The target was a DUF192 domain-containing protein: MAMIQNITKKKHLIKNVKYCNSFISKSLGAMFKRRVDKAYVFPLDFESKYAATIHMMFVFTPLVVLWLNSERVVIDKVLAKPWHVYAPSEPARWVIELPPKHVDHVEIGDYLEFL

The starting binder was a nanobody, numbered sequentially along its chain: EVQLVESGGGLVQAGGSLRLFCAASGFTVRGKNIAWLRQAPGKRREWVALIGGDGSIYYADSVKDRFTISRDNAKNTVSLQMNSLKPEDTAIYFCARFVGRFFDLWGQGTQVTVSS

Folding the sequences together gives this model.
């Protein structure tokens, strides 16, 4: 699926989505991008706080970072700054990066669909 | 097997210094991205210092000019020299390796306690 929907708010969130598999994409997500206009979805192998810790090194713009549990419910959200590291408050199965304009379009507790 | 093991933690008075070591086994630290992070009770884990595989070095603002990260390829270690320690530096300190955007190997952590 090439978009993310906020089911809880009954809205389309973003239609330009890249799925970043840990083995295939070797994806850097938004690293080294001059402009970020898509979402990046990072699946993790299991729910974890430690494995879900994401860094913003070489990311040149703020991004909305969401952590989701296995049920695809948002369990944490930050407006992440370049050159910082963020860990979720609860174990996460998914990490999603969004352009900063979406900071108010998703809240903790929202259920998202993106598979 | 691949692991990172931290050492050098302990109790120190404010204004003191401490040196932490991160020893790698099962891989060489040369060319790897290694970071130090810390977690104080009741707080989120936060980044402290990073040494990139290319030798680039970065510090969190809260420790800049007080902490120094270095890599010793001969001993297969990364170390963190911590000077002018403050009570707010009290935390469990972790070293970790990262690839891409995420950390794929964590040590178990070493406690640093700074008393006033």
């Amino acid at each position: 699926m090439a978009m993310i929907q906020n089911i809880t708010k009954k809205k389309h969130l973003i239609k330009n989505v890249k799925y970043c598999n840990s083995f295939i994409s070797k994806s850097l997500g938004a690293m080294f991008k001059r402009r970020v206009d898509k979402a990046y979805v990072f699946p993790l192998d299991f729910e974890s706080k430690y494995a879900a810790t994401i860094h913003m090194m070489f990311v040149f713009t703020p991004l909305v970072v969401l952590w989701l549990n296995s049920e695809r419910v948002v369990i944490d959200k930050v407006l992440a700054k370049p050159w910082h590291v963020y860990a979720p408050s609860e174990p996460a199965r998914w990490v999603i990066e969004l352009p900063p304009k979406h900071v108010d379009h998703v809240e903790i507790g929202d259920y998202l669909e993106f598979l | 097997e691949v692991q990172l093991v931290e050492s050098g933690g302990g109790l120190v008075q404010a204004g003191g210094s401490l040196r932490l070591f991160c020893a790698a086994s099962g891989f060489t630290v040369r060319g790897k991205n290694i970071a130090w992070l810390r977690q104080a009770p009741g707080k989120r884990r936060e980044w402290v210092a990073l040494i990139g595989g290319d030798g680039s070095i970065y510090y969190a603002d809260s420790v800049k000019d007080r902490f120094t990260i270095s890599r010793d390829n001969a001993k297969n270690t990364v170390s963190l020299q911590m000077n002018s320690l403050k009570p707010e530096d009290t935390a469990i300190y972790f070293c970790a390796r990262f690839v891409g955007r995420f950390f794929d190997l964590w040590g178990q952590g070493t406690q640093v306690t700074v008393s006033s």

All structures and effects on binding below came from computation, and none was measured in an experiment.

Mutant 1 carried G52→F on the binder, and its predicted affinity rose sharply over that of the starting sequence. In CDR2, G52 had made no steady contact with the target, whereas the new ring packed against target loop residues M57 and F58. The gain probably came from covering these hydrophobic side chains at a spot where glycine had nothing to offer them. This mutant became the parent sequence.

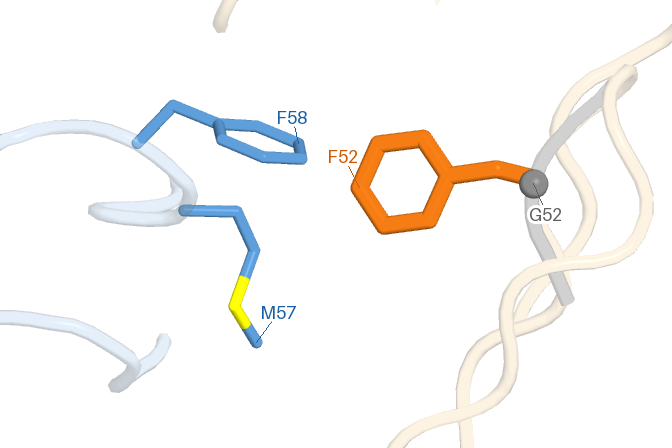
G52→F is shown with target M57 and F58, the old side chain in gray, the new one in orange and the target residues in blue. Only one of the repeated predictions is pictured each time, with dashes for its possible hydrogen bonds; a bond that most other predictions lack is treated as absent in the text.

After Y58→L/R101→W, mutant 2 showed a large loss in predicted affinity relative to the parent sequence. Binder Y58, in CDR2, had rested against target W83. Binder R101, in CDR3, had formed a salt bridge with target E97, hydrogen-bonded to the backbone of target L28 and H55, and packed among target L28, M31, I54 and H55. The mutant could not be placed on the target with confidence, so it offered no new contacts to interpret. Exchanging the arginine's polar network for a bulky indole was a plausible cause, but the two mutations could not be separated. Neither was kept.

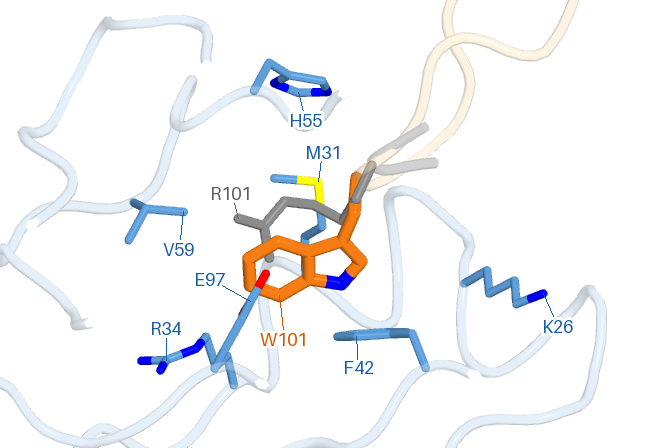
R101→W is shown among target K26, M31, R34, F42, H55, V59 and E97.

As I read the prediction for mutant 3, F102→Y was a large loss for binding. In CDR3, F102 had occupied a hydrophobic patch formed by target F42, L44, A52, I54 and V95. Tyrosine still touched target F42, I54 and V95, but it left L44 and A52, reached I24 and hydrogen-bonded to E97. Next door, binder R101 gained contact with target V59 while losing its bond to the L28 backbone and its packing against I54. I inferred that the hydroxyl suited this nonpolar site poorly and disturbed the neighboring arginine, at a cost its new hydrogen bond did not repay. F102 stayed.

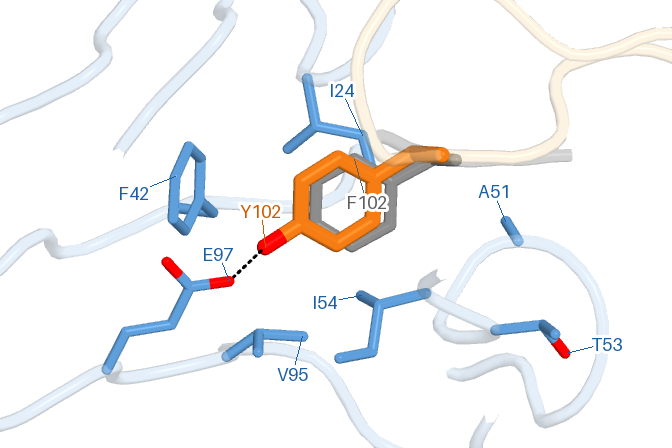
F102→Y is shown with target I24, F42, I54, V95 and E97 among the surrounding residues.

In mutant 4 the change to the binder was Y58→H, and predicted binding was essentially unchanged. The tyrosine had packed against target W83, while the smaller histidine only grazed target F58 and W83. Elsewhere, binder F102 picked up target T53. The contact between binder position 58 and target W83 therefore seemed to contribute little. The parent sequence was retained.

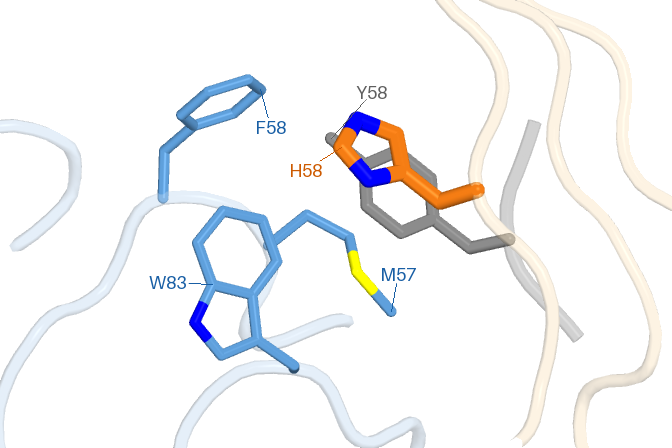
Y58→H is shown beside target M57, F58 and W83.

Relative to the parent sequence, mutant 5, Y58→I/R101→A, was predicted to bind far worse. No reliable arrangement of the complex emerged. Isoleucine replaced the ring that had lain on target W83, and alanine removed the long, charged side chain that had reached target E97 and the L28 backbone. Because binder position 58 had just tolerated histidine, I suspected the truncation at 101, although the isoleucine was not tested alone. Both mutations were dropped.

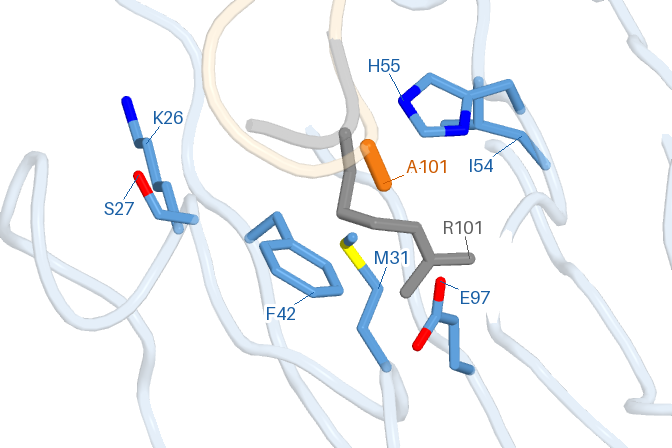
R101→A is shown among target K26, S27, M31, F42, I54, H55 and E97.

Mutant 6 carried F52→I/G100→N, and its computed affinity decreased relative to the parent sequence. Binder I52 still met target F58 but no longer reached M57. In CDR3, N100 preserved the glycine's backbone hydrogen bond to target H55 and added packing against target S27 and L28, while binder R101 stopped packing against H55. Reduced hydrophobic coverage at 52 or a small displacement of CDR3 could each have explained the decline, and the pair was not carried forward.

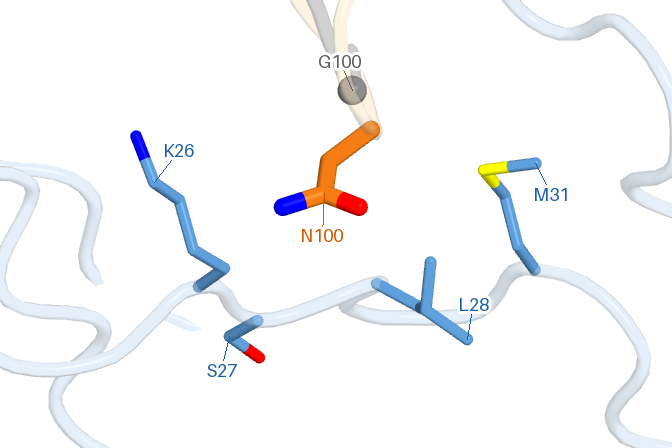
G100→N is shown next to target K26, S27, L28 and M31.

After R101→I, mutant 7 showed a steep drop in modelled affinity from the parent sequence. Isoleucine packed against target F42 and I54 and kept the backbone-to-backbone bond with H55. It could not replace the arginine's salt bridge to target E97 or its side-chain bonds to the target backbone. Binder F52 also lost target M57 and binder F98 lost target H55, though framework W47 gained a bond to the backbone of target W83. This single mutation suggested that hydrophobic packing alone was not enough at 101, and it was set aside.

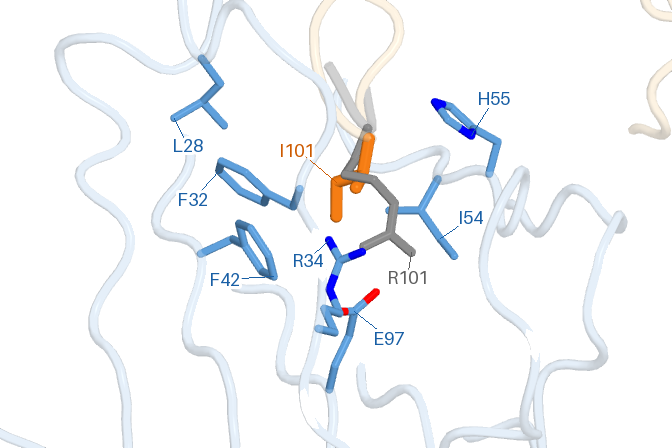
R101→I is shown with target L28, F32, R34, F42, I54, H55 and E97.

My reading of mutant 8 was that L50→F/R101→Q brought a predicted gain for binding. In CDR2, L50 had touched target M57 and V85, and F50 now lay against target H55 and M57. Binder Q101 exchanged the salt bridge with target E97 for a hydrogen bond and bonded to the backbone of target A30 in place of L28. It retained the hydrogen bonding to target H55 and the packing against M31 and I54. Binder Y58 shifted from target W83 to M57 and F58, binder W47 bonded to the target W83 backbone, and binder F52 let go of target M57. A positive charge at 101 was apparently dispensable when a neutral amide could serve similar partners, but neither mutation could be credited alone. Both joined G52→F in the new parent sequence.

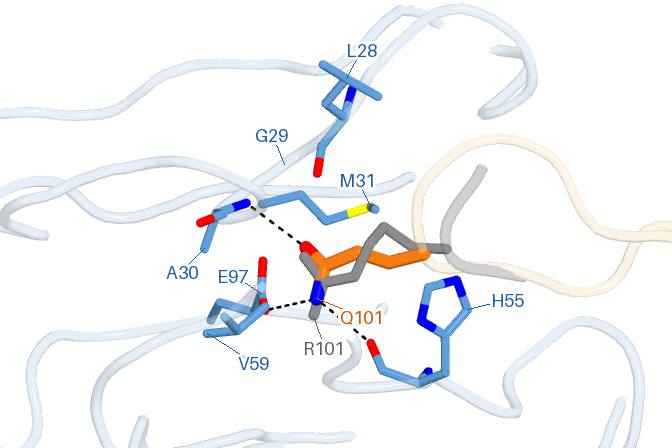
R101→Q is shown among target L28, G29, A30, M31, H55, V59 and E97.

The change in mutant 9 was Q101→H, and the computed outcome for binding was a severe decline. Histidine reproduced the glutamine's hydrogen bonds to target A30, H55 and E97, kept its packing and added packing against target F42 and E97. The only contact lost was between binder F102 and target T53, so the contacts did not explain a drop this large. The parent sequence kept Q101.

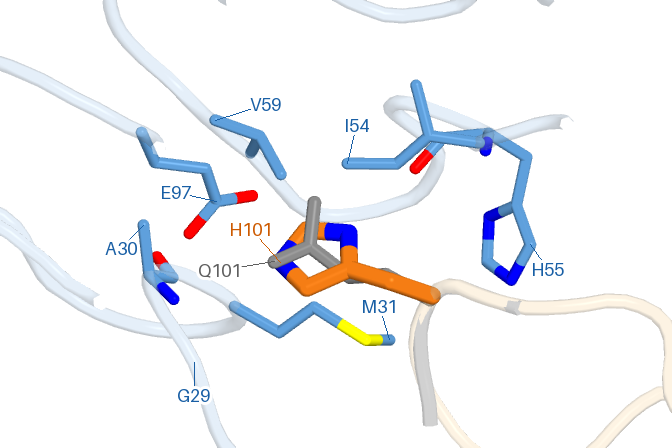
Q101→H is shown with target G29, A30, M31, I54, H55, V59 and E97.

Compared with the parent sequence, mutant 10, F102→A, was expected to bind much more weakly. The phenylalanine had been seated against target F42, A52, T53, I54 and V95, whereas alanine merely brushed target S22, F42 and T53. Binder Q101 gained contact with target F42, evidently without making up the difference. Together with the tyrosine result, this suggested that the site needed a side chain both large and nonpolar. The mutation was discarded.

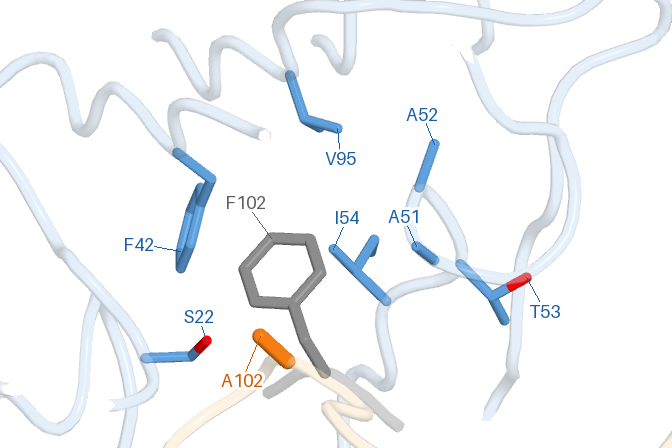
F102→A is shown with target S22, F42, A51, A52, T53, I54 and V95.

Mutant 11 carried F50→E, and its predicted affinity fell far below that of the parent sequence. Where the ring had packed against target H55 and M57, glutamate made only glancing contact with target M57 and F58. The effect spread to the framework, as binder R45 lost target Y50 and binder W47 lost both target V85 and its bond to the W83 backbone. A carboxylate is costly to strip of water, which probably made it a poor match for this largely hydrophobic surface. F50 was retained.

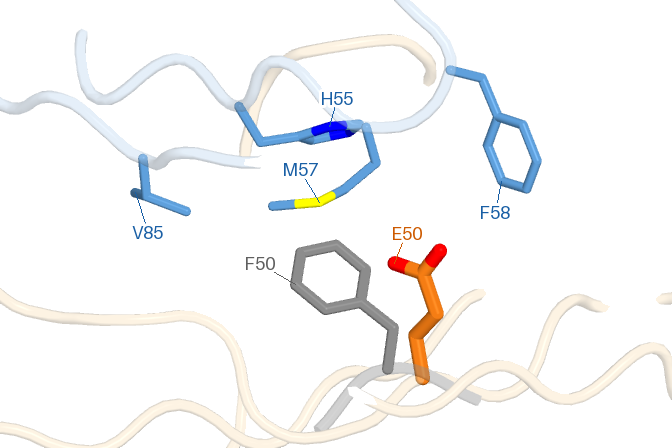
F50→E is shown facing target H55, M57, F58 and V85.

After V99→M/Q101→M, mutant 12 showed a heavy loss in computed affinity against the parent sequence. In CDR3, V99 had only skimmed target I24, S25 and K26, and M99 made firmer contact with I24. Binder M101 lay against target L28, G29, M31, V59 and E97 and held the main-chain bond with H55, but the glutamine's side-chain hydrogen bonds were gone. Binder F102 also lost target T53. As with isoleucine at 101, unsatisfied polar partners were a likely cause, though M99 may have contributed. Neither mutation was adopted.

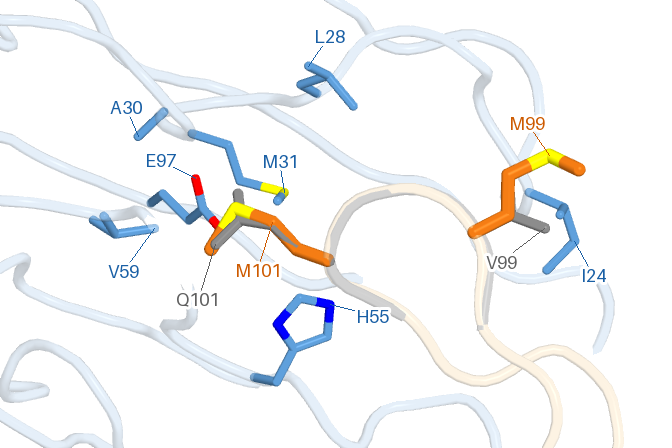
V99→M/Q101→M is shown with target I24, L28, A30, M31, H55, V59 and E97.

I took mutant 13, Q101→Y/F102→S, to be a major loss for predicted binding. Its position on the target was too uncertain for contacts to be assigned. The pair removed both the amide that had bonded to target A30, H55 and E97 and the ring that had covered the patch around target F42, I54 and V95. Both binder positions had already proved sensitive alone, so either mutation might have been enough. The parent sequence stood.

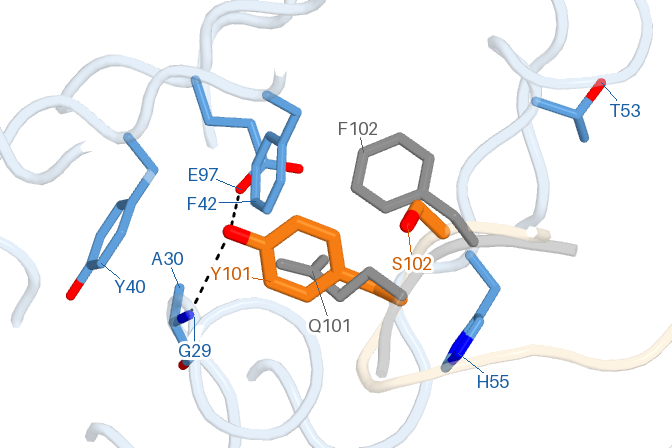
Q101→Y/F102→S is shown with target G29, A30, Y40, F42, T53, H55 and E97.

For mutant 14 the binder was changed by F98→S/Q101→Y, and the modelled result was a decline in binding. In CDR3, F98 had packed against target H55, and S98 hydrogen-bonded to it instead. Binder Y101 kept the main-chain bond with target H55, touched target M31 and V59 and bonded to the M31 backbone, but lacked the glutamine's side-chain bonds to A30, H55 and E97. Binder F102 lost target A52 and T53. Elsewhere, binder R45 gained a hydrogen bond to target Y50, and binder F52 and Y58 regained target M57 and W83, respectively. Those gains may have cushioned the disruption in CDR3, but each mutation's share remained unknown, and neither was kept.

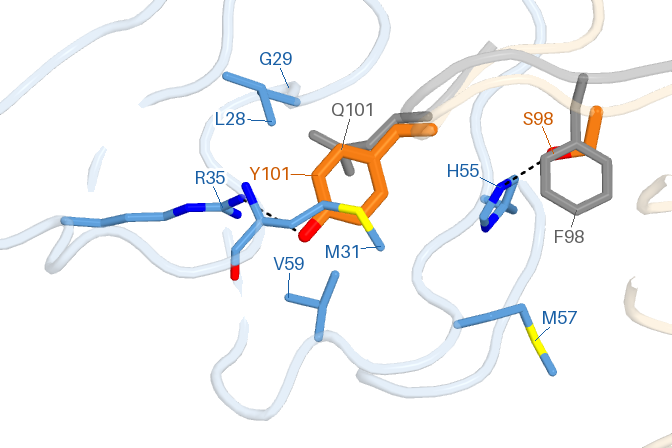
F98→S/Q101→Y is shown with target L28, G29, M31, R35, H55, M57 and V59.

Relative to the parent sequence, mutant 15, Q101→S, was predicted to bind far less well. Of the glutamine's contacts, only the backbone-to-backbone bond with target H55 survived, and binder F102 again lost target T53. Serine was polar but apparently too short to reach target A30 and E97 or to pack against target M31 and I54. Q101 stayed in place.

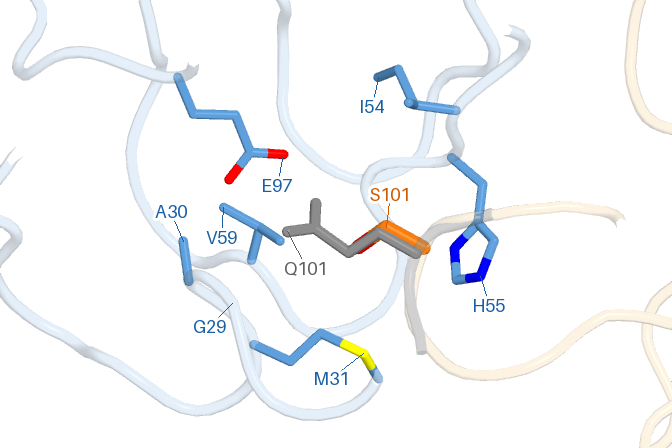
Q101→S is shown among target G29, A30, M31, I54, H55, V59 and E97.

Mutant 16 carried Y58→W, and its predicted affinity roughly matched that of the parent sequence. Tryptophan rested against target M57 and F58 just as tyrosine had. The larger ring found no new partner, which was consistent with the lack of change, and the mutation was not taken up.

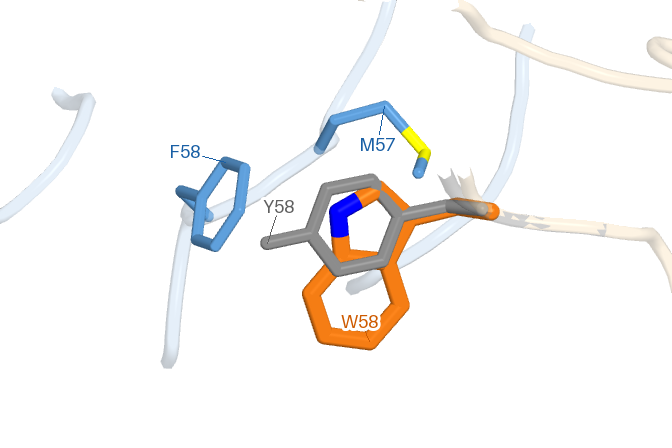
Y58→W is shown beside target M57 and F58.

The best design overall was mutant 8, which differed from the start by L50→F/G52→F/R101→Q. Its interface was modelled with confidence, and it was predicted to bind far better than the starting nanobody.

Its sequence was: EVQLVESGGGLVQAGGSLRLFCAASGFTVRGKNIAWLRQAPGKRREWVAFIFGDGSIYYADSVKDRFTISRDNAKNTVSLQMNSLKPEDTAIYFCARFVGQFFDLWGQGTQVTVSS

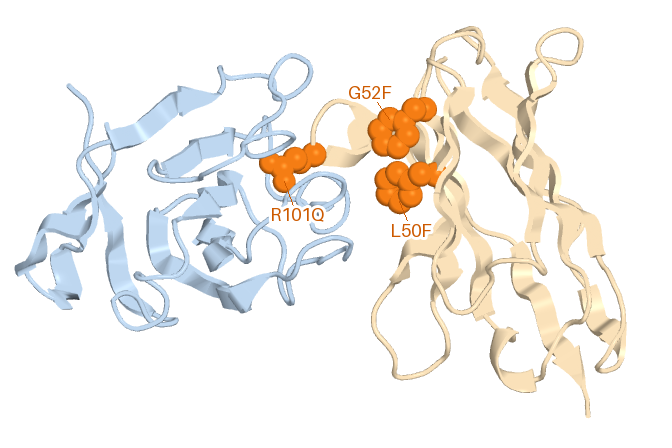
The whole final complex is shown with the target in pale blue, the binder in pale orange and the side chains from L50→F/G52→F/R101→Q as orange spheres.

Against this target, the predictions favored a CDR3 with a polar anchor beside a hydrophobic one. At binder 101, the best design used glutamine to reach target E97 and the backbone of target A30 and H55, and arginine had served a similar role. Isoleucine, serine and histidine each fared far worse than the residue they replaced, histidine despite matching glutamine's hydrogen bonds. At binder 102, phenylalanine was preferred against target F42, I54 and V95, and both adding a hydroxyl and removing the ring were strongly disfavored.

In CDR2, the predictions favored phenylalanines at binder 50 and 52, covering target H55, M57 and F58. The benefit at 52 was seen in isolation, whereas F50 arrived together with Q101, and glutamate at 50 was a clear thing to avoid. Binder 58 accepted other aromatic rings with little effect. The best model also retained binder F98, G100 and F103 around target H55, and framework L37, R45, W47 and W106 against target Y50, T53, M57, W83 and V85, although none of these binder positions was tested by a mutation of its own.